Biochemist: The target is a DUF1292 domain-containing protein from Bacillota, with this sequence: MKKIICKYEYDTEKAVIIKKSTAGAFGDADGYEETLYQTADGKYFIYVNGGTDSAYPKEDIKRIAKDKVEAWIQEHT

The starting antibody Fv, numbered sequentially along each chain, is: VH: QVQLVQSGAEVKKPGASVKVSCKAFGYTFTNNGIHWVRQAPGQGLEWVGWIVTRSGKANYAQKFQGRVTMTRDTSISTAYMELSRLRSDDTAVYYCARNQLIGLSLAIWGQGTMVTVSS VL: DIQMTQSPSSVSASVGDRVTIACRASESIDNLLNWYQQRPGKAPQLLIYAANRLESGVPSRFSGSGSGTDFTLTINSLQPEDFATYYCQQRYSGGLTFGGGTKLEIK

In silico complex, binder last:
């Protein structure tokens, strides 16, 4: 997936996966996934995708500030 | 240069507690969490837990839940691991290691602290 | 918890040999696997992250491959300094879990 935010392209196929997290079982309508990525430029983003009844009914990319990344990892361990 | 310096070796009796320190040099301490990994003599590596140094919040491996406490003092750039109700099978070298965000990997390690638990 | 199984537990090889070390996860961890080298009496050192990415300063004779459940570390021309124990480590879920290690001995 690609998304442009503030003239910067975030691309899940070019970035490095840092951490994956899932809620619910795969394929469940309320299940979803979140994947933390790092770009080559040292930026961080979260890819989200889930079932129609989940927190993320459409795939999306959300930015995350570098100083919030370890807290995110800790919360999704 | 970036380094982690740990406190010296400890000898303890069963039932006691131990607190190991890990002082950070050469970087901003709150930018990286600290992991604790132990290695019993002749054995492999075992993750104990980690602390997010910015917040002071920690996660522990299930095996150590209830016996381990991880803290830090940002004013002296130091992380601590305290293990209570020690048993002979807690005898190990205890390492601190700095969290590297890329890969959730451990590139910078302390020198290790030998903790011996004997009756 | 995800179990990490390494094989073999030890291997003997000669300088110049090609050596492969295997690591298997109990469930898929995608490419979220790291490799470490530990020389006797020393702290571990990171070799590879994300299954196949070399850490800065690691010689190019080291390589990693695999995804899902099956991973390998390869040394393409064994040097005397490669005489060490090698650990895989997952970072997919839960905490960090290490494999049991593979001791590389030089004949």

Structural biologist: All the structures and binding outcomes here are computed predictions, and none comes from an experiment.

Biochemist: What does VH A58I do? Ala58, in CDR-H2, only grazes target Gln74.

Structural biologist: Predicted affinity decreases sharply, and the variant has no reliable binding pose. A bulky, branched isoleucine may disturb the neighbouring VH Lys57 and Asn59, which both contact target Gln74. The starting design remains our template.

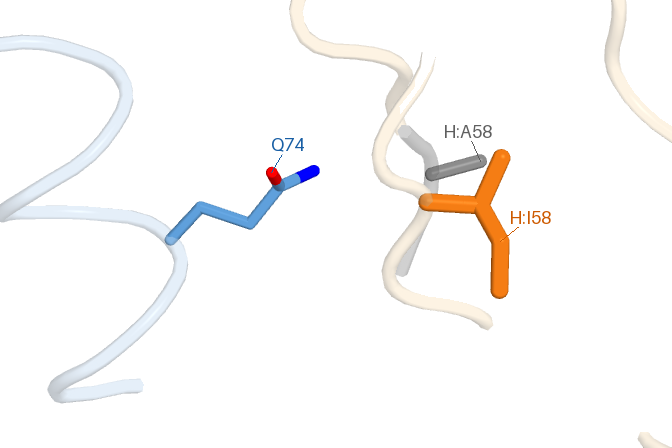
VH A58I is overlaid on the template's pose near target Gln74, with the old side chain gray, the new one orange and target residues blue. Each close-up shows one of several predicted models, with close polar atoms joined by dashes; the text counts only contacts that most of the models share.

Biochemist: VH Val52, also in CDR-H2, rests against Glu70 and Gln74 on a target helix. What about V52N?

Structural biologist: Computed binding is essentially unchanged, so valine stays. Asn52 lies against target Gln74 and hydrogen-bonds to it, which may offset its lost packing on Glu70.

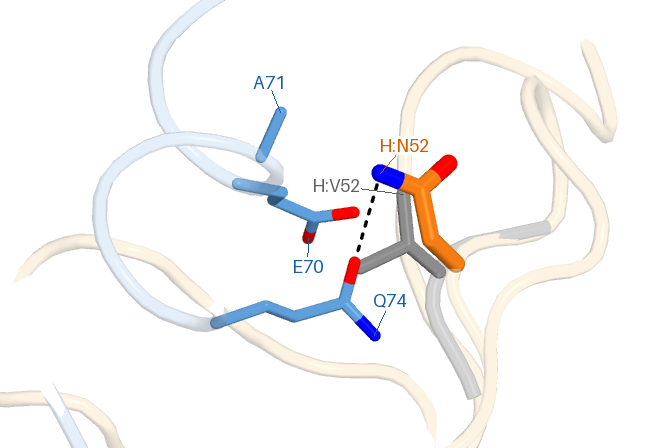
VH V52N is shown with target Glu70, Ala71 and Gln74.

Biochemist: And VH V52Q/L101D? Besides that valine, it replaces Leu101 of CDR-H3, which contacts target Tyr44, Lys66, Val69 and Glu70.

Structural biologist: Computed binding goes down steeply, with no dependable pose. Aspartate probably suffers from putting a negative charge on a partly hydrophobic patch beside target Glu70, although the glutamine could contribute too.

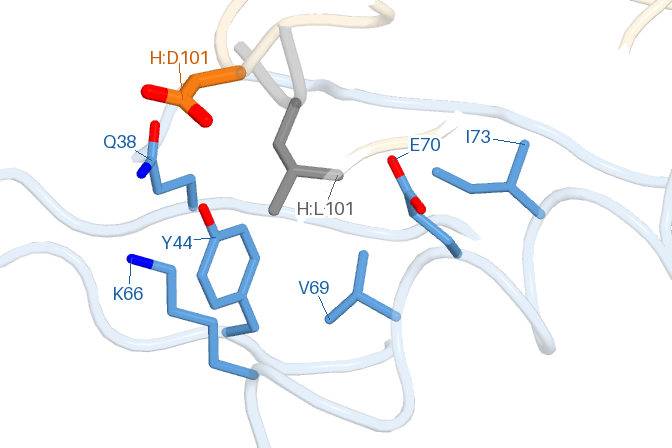
VH L101D is overlaid on the template's pose among target residues including Tyr44, Lys66, Val69 and Glu70.

Biochemist: What about VH V52Y/VL G95Y? Unlike the valine, Gly95 in CDR-L3 has no consistent contact with the target.

Structural biologist: There is a large decrease in predicted affinity, and the antibody's placement becomes uncertain. Either ring could crowd the interface, or CDR-L3 may need glycine's flexibility.

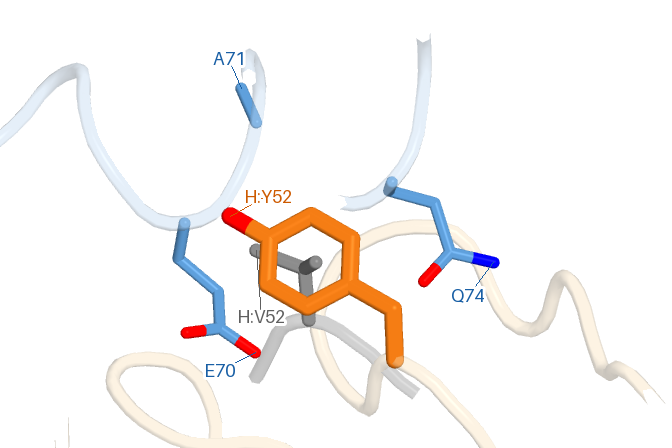
VH V52Y appears beside target Glu70, Ala71 and Gln74.

Biochemist: VH Lys57 has a backbone hydrogen bond with target Gln74. How does K57Q fare?

Structural biologist: Predicted affinity decreases greatly, and no convincing complex emerges. That bond alone doesn't explain it. Perhaps lysine's positive charge matters near the acidic residues of the target helix.

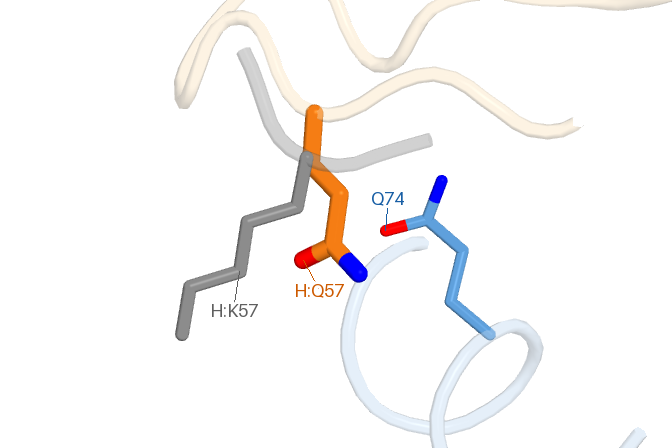
VH K57Q is shown with target Gln74.

Biochemist: What if VH Ala58, at the edge of target Gln74, takes a charge with A58D?

Structural biologist: Computed binding goes far down, leaving no trustworthy pose. Since isoleucine and aspartate both fare poorly, this position probably needs a small side chain.

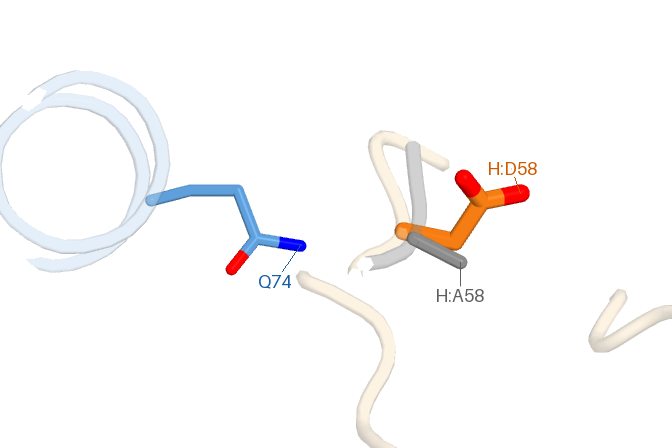
VH A58D is drawn next to target Gln74.

Biochemist: VH L101M/VL R53L changes the leucine on the target's Tyr44 patch and a CDR-L2 arginine that brushes target Val16. What happens?

Structural biologist: Predicted affinity decreases markedly, and the pose is unresolved. Methionine may fit the patch less well, or losing the arginine's charge may hurt. The pair doesn't separate these effects.

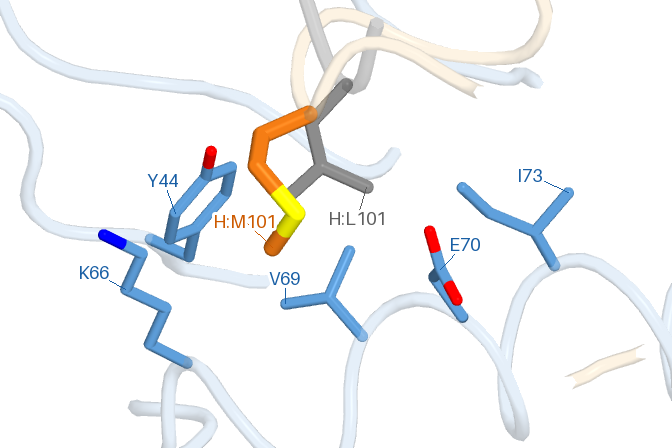
VH L101M is shown with target Tyr44, Lys66, Val69, Glu70 and Ile73.

Biochemist: In CDR-H1, VH Asn32 makes only marginal contact with target Glu70. What does N32R do?

Structural biologist: It sends computed binding down sharply, with no reliable pose. Although arginine could in principle pair with glutamate, it may distort the loop where VH Gly33 makes a backbone hydrogen bond to target Glu70.

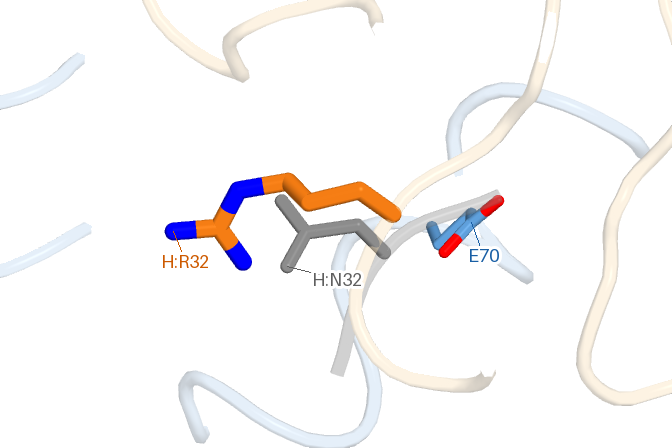
VH N32R appears beside target Glu70.

Biochemist: And VH N32V/VL D30L? That changes the same asparagine along with Asp30 of CDR-L1, which forms a salt bridge with target Lys20.

Structural biologist: Predicted affinity decreases heavily, and the complex is poorly defined. Leucine cannot keep the salt bridge, and valine may unsettle CDR-H1, so either mutation could be responsible.

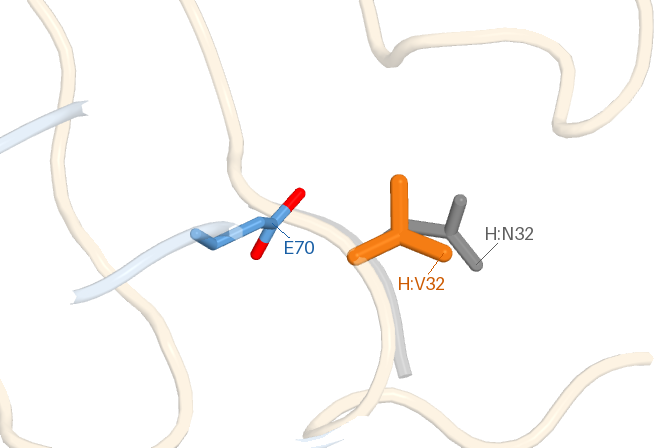
VH N32V is overlaid on the template's pose near target Glu70.

Biochemist: VL Arg91, in CDR-L3, skims target Ile18 and Lys19. How about R91W?

Structural biologist: Predicted affinity increases, and this variant becomes the template. Trp91 settles against target Ile73, whose hydrophobic side chain probably suits a ring better than a charge. The salt bridge from VL Asp30 to target Lys20 disappears, suggesting it is dispensable here.

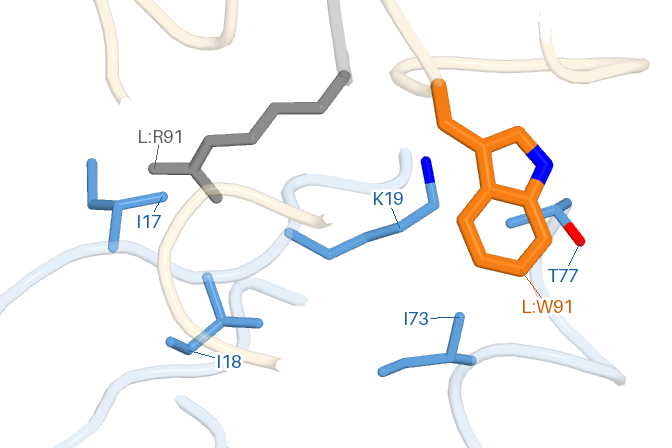
VL R91W is shown with target Ile17, Ile18, Lys19, Ile73 and Thr77.

Biochemist: What does VH R54Y/VL W91F do? Arg54 in CDR-H2 leans on target Asp67, while the tryptophan touches target Ile73.

Structural biologist: Computed binding goes up, and both mutations enter the template. VH Tyr54 packs against target Asp67 and adds a hydrogen bond, whereas VL Phe91 just reaches target Thr77.

CDR-H3 shifts too. VH Leu101 gains target Ile18, VH Ile102 gains target Val16, and VH Leu104 rests on target Ile73 while leaving Ile18 and Lys19. The new bond and the repacking may both help, but this pair alone can't apportion the credit.

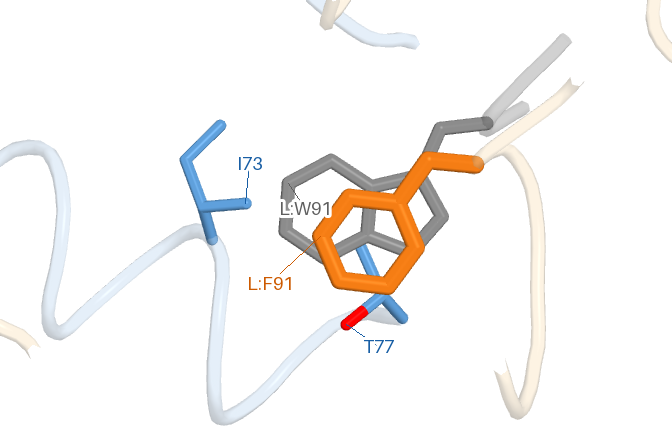
VL W91F is drawn with target Ile73 and Thr77.

Biochemist: With VL Phe91 so lightly on target Thr77, what happens if F91W restores the tryptophan?

Structural biologist: Predicted affinity decreases, so phenylalanine stays. Trp91 itself touches more, packing against target Ile73 and Thr77 and making a backbone hydrogen bond with Lys19. However, VH Tyr54 loses target Asp67, and VH Leu101 loses target Ile18. The larger ring seems to improve its own contacts at the expense of others.

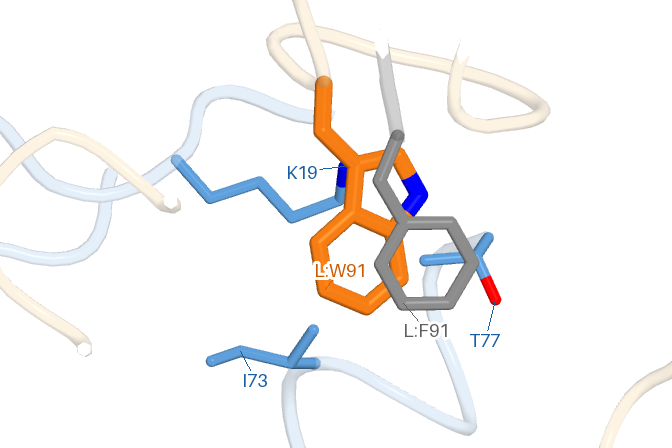
VL F91W appears with target Lys19, Ile73 and Thr77.

Biochemist: How does VH V52N behave in this template, where the valine still lies on target Glu70 and Gln74?

Structural biologist: This time computed binding goes down a long way. Asn52 again hydrogen-bonds to target Gln74, but VH Asn59 loses its own bond to that residue, and VH Tyr54 leaves target Asp67. The once neutral mutation probably costs more now because it disrupts an arrangement that this template depends on.

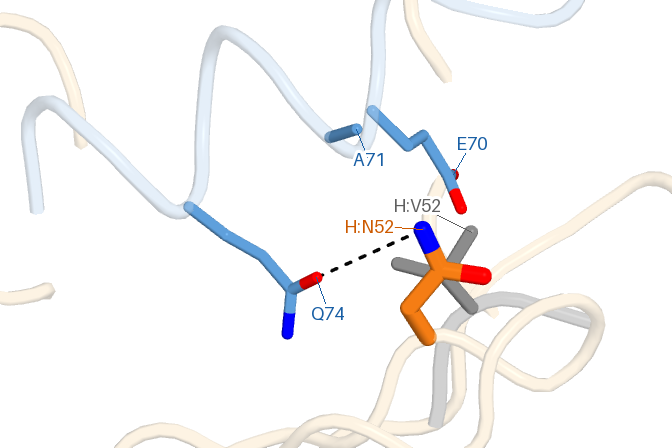
VH V52N is shown near target Glu70, Ala71 and Gln74.

Biochemist: And VH V52L, which keeps that contact hydrophobic?

Structural biologist: The decrease in predicted affinity is large. Leu52 touches target Ala71 as well as Glu70 and Gln74, yet VH Tyr54 again parts from target Asp67, and VH Leu101 from target Ile18. The extra length may change how the helix sits against the antibody.

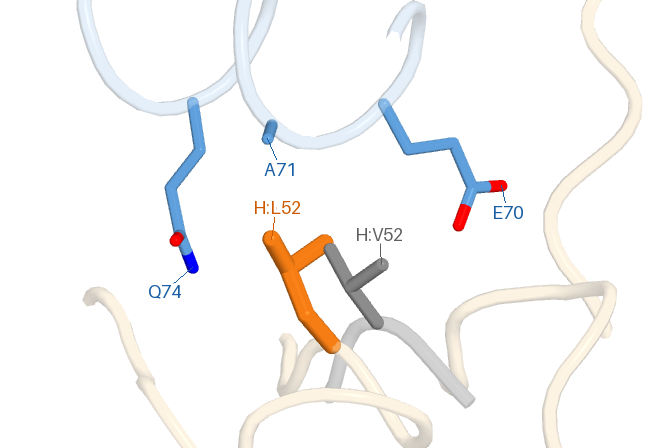
VH V52L is drawn with target Glu70, Ala71 and Gln74.

Biochemist: What about VH N59Y/VL L32W? Asn59 hydrogen-bonds to target Gln74, and Leu32 in CDR-L1 lightly touches target Ile18 and Lys19.

Structural biologist: Computed binding goes down substantially. Both rings find contacts, VH Tyr59 on target Gln74 and VL Trp32 on target Ile17 and Ile18. But target Gln74 loses its hydrogen bonds with VH positions 57 and 59 and its packing with VH Val52. VH Trp50 gains a bond to it while losing target Ile73. Added bulk at either site may displace CDR-H2.

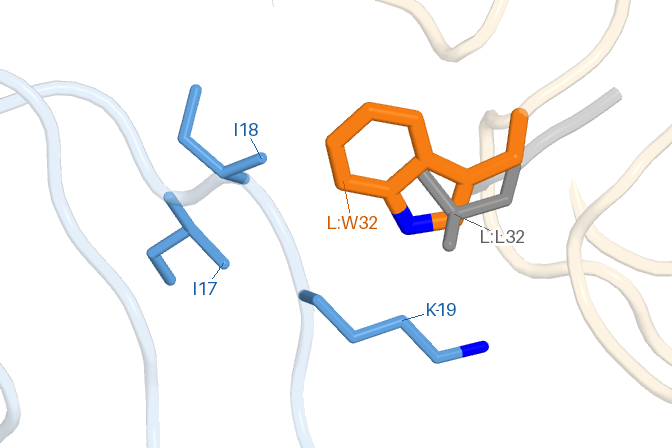
VL L32W appears beside target Ile17, Ile18 and Lys19.

Biochemist: VH L104K/VL F91H replaces the leucine on target Ile73 and the phenylalanine near target Thr77. What is the result?

Structural biologist: Predicted affinity decreases steeply, and no credible pose remains. Both replacements are more polar, and burying lysine against isoleucine is likely to be costly, though neither mutation is examined alone.

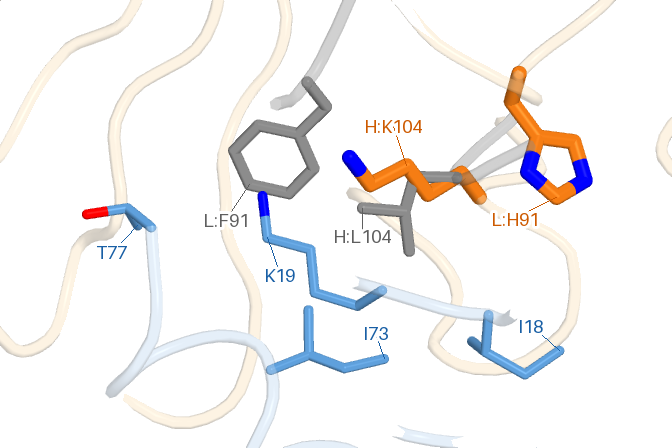
VH L104K/VL F91H is shown with target Ile18, Lys19, Ile73 and Thr77.

Biochemist: VH Asn99, in CDR-H3, hydrogen-bonds to target Glu70. What does N99L do?

Structural biologist: Computed binding goes up, and the mutation joins the template. Leu99 packs against target Glu70, and VH Asn59 adds packing on target Gln74, although a backbone hydrogen bond between VL Gly94 and target Thr77 is lost. Leucine may cover the glutamate's nonpolar stem while VH Gly33 still supplies a polar partner.

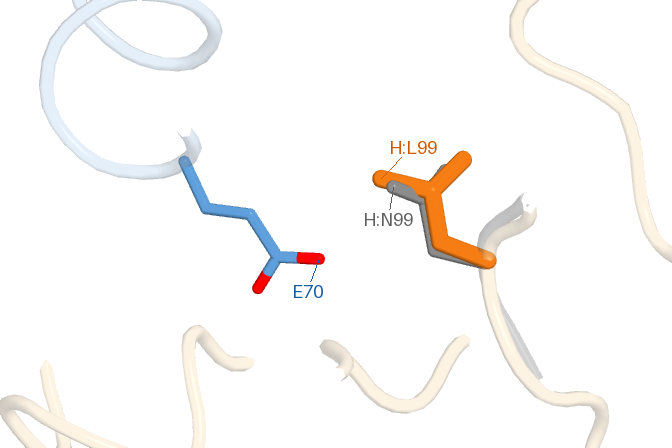
VH N99L is drawn beside target Glu70.

Biochemist: Which design ranks highest overall?

Structural biologist: The one carrying VH R54Y/N99L and VL R91F. Its predicted affinity is far above that of the start, and its interface is modelled with confidence. Its sequence is: VH: QVQLVQSGAEVKKPGASVKVSCKAFGYTFTNNGIHWVRQAPGQGLEWVGWIVTYSGKANYAQKFQGRVTMTRDTSISTAYMELSRLRSDDTAVYYCARLQLIGLSLAIWGQGTMVTVSS VL: DIQMTQSPSSVSASVGDRVTIACRASESIDNLLNWYQQRPGKAPQLLIYAANRLESGVPSRFSGSGSGTDFTLTINSLQPEDFATYYCQQFYSGGLTFGGGTKLEIK

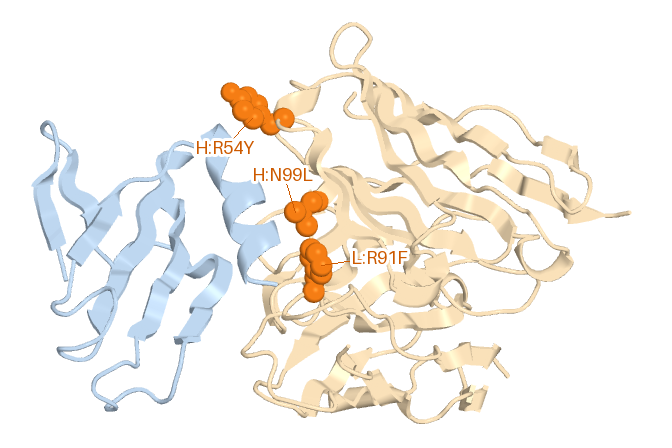
The whole final complex shows the target in pale blue and the antibody in pale orange, with side chains that differ from the start as orange spheres.

Biochemist: So what does this target want from a binder?

Structural biologist: The predictions favor a closely fitted VH surface along the target's helical stretch from Lys66 to Glu75. Target Glu70 takes packing from VH Trp50, Val52 and Leu99, plus a backbone hydrogen bond from VH Gly33. Polar partners surround that core: VH Tyr54 bonds to target Asp67, VH Lys57 and Asn59 bond to target Gln74, and the lysine also forms a salt bridge with target Glu75.

They also favor aliphatic side chains in CDR-H3, with VH Leu101 on target Ile18, Tyr44 and Val69, VH Ile102 on target Val16, and VH Leu104 on target Ile73. VL Tyr92 keeps a backbone hydrogen bond with target Lys19, and VL position 91 suits an aromatic ring, preferably phenylalanine when VH Tyr54 is present.

They argue against enlarging VH Val52 or Ala58, or replacing VH Asn32 or Lys57. Charges at VH positions 101 and 104 also look unfavorable, though that evidence comes from paired mutations. Judge each mutation across the whole interface, because a side chain can gain contacts of its own while computed binding goes down.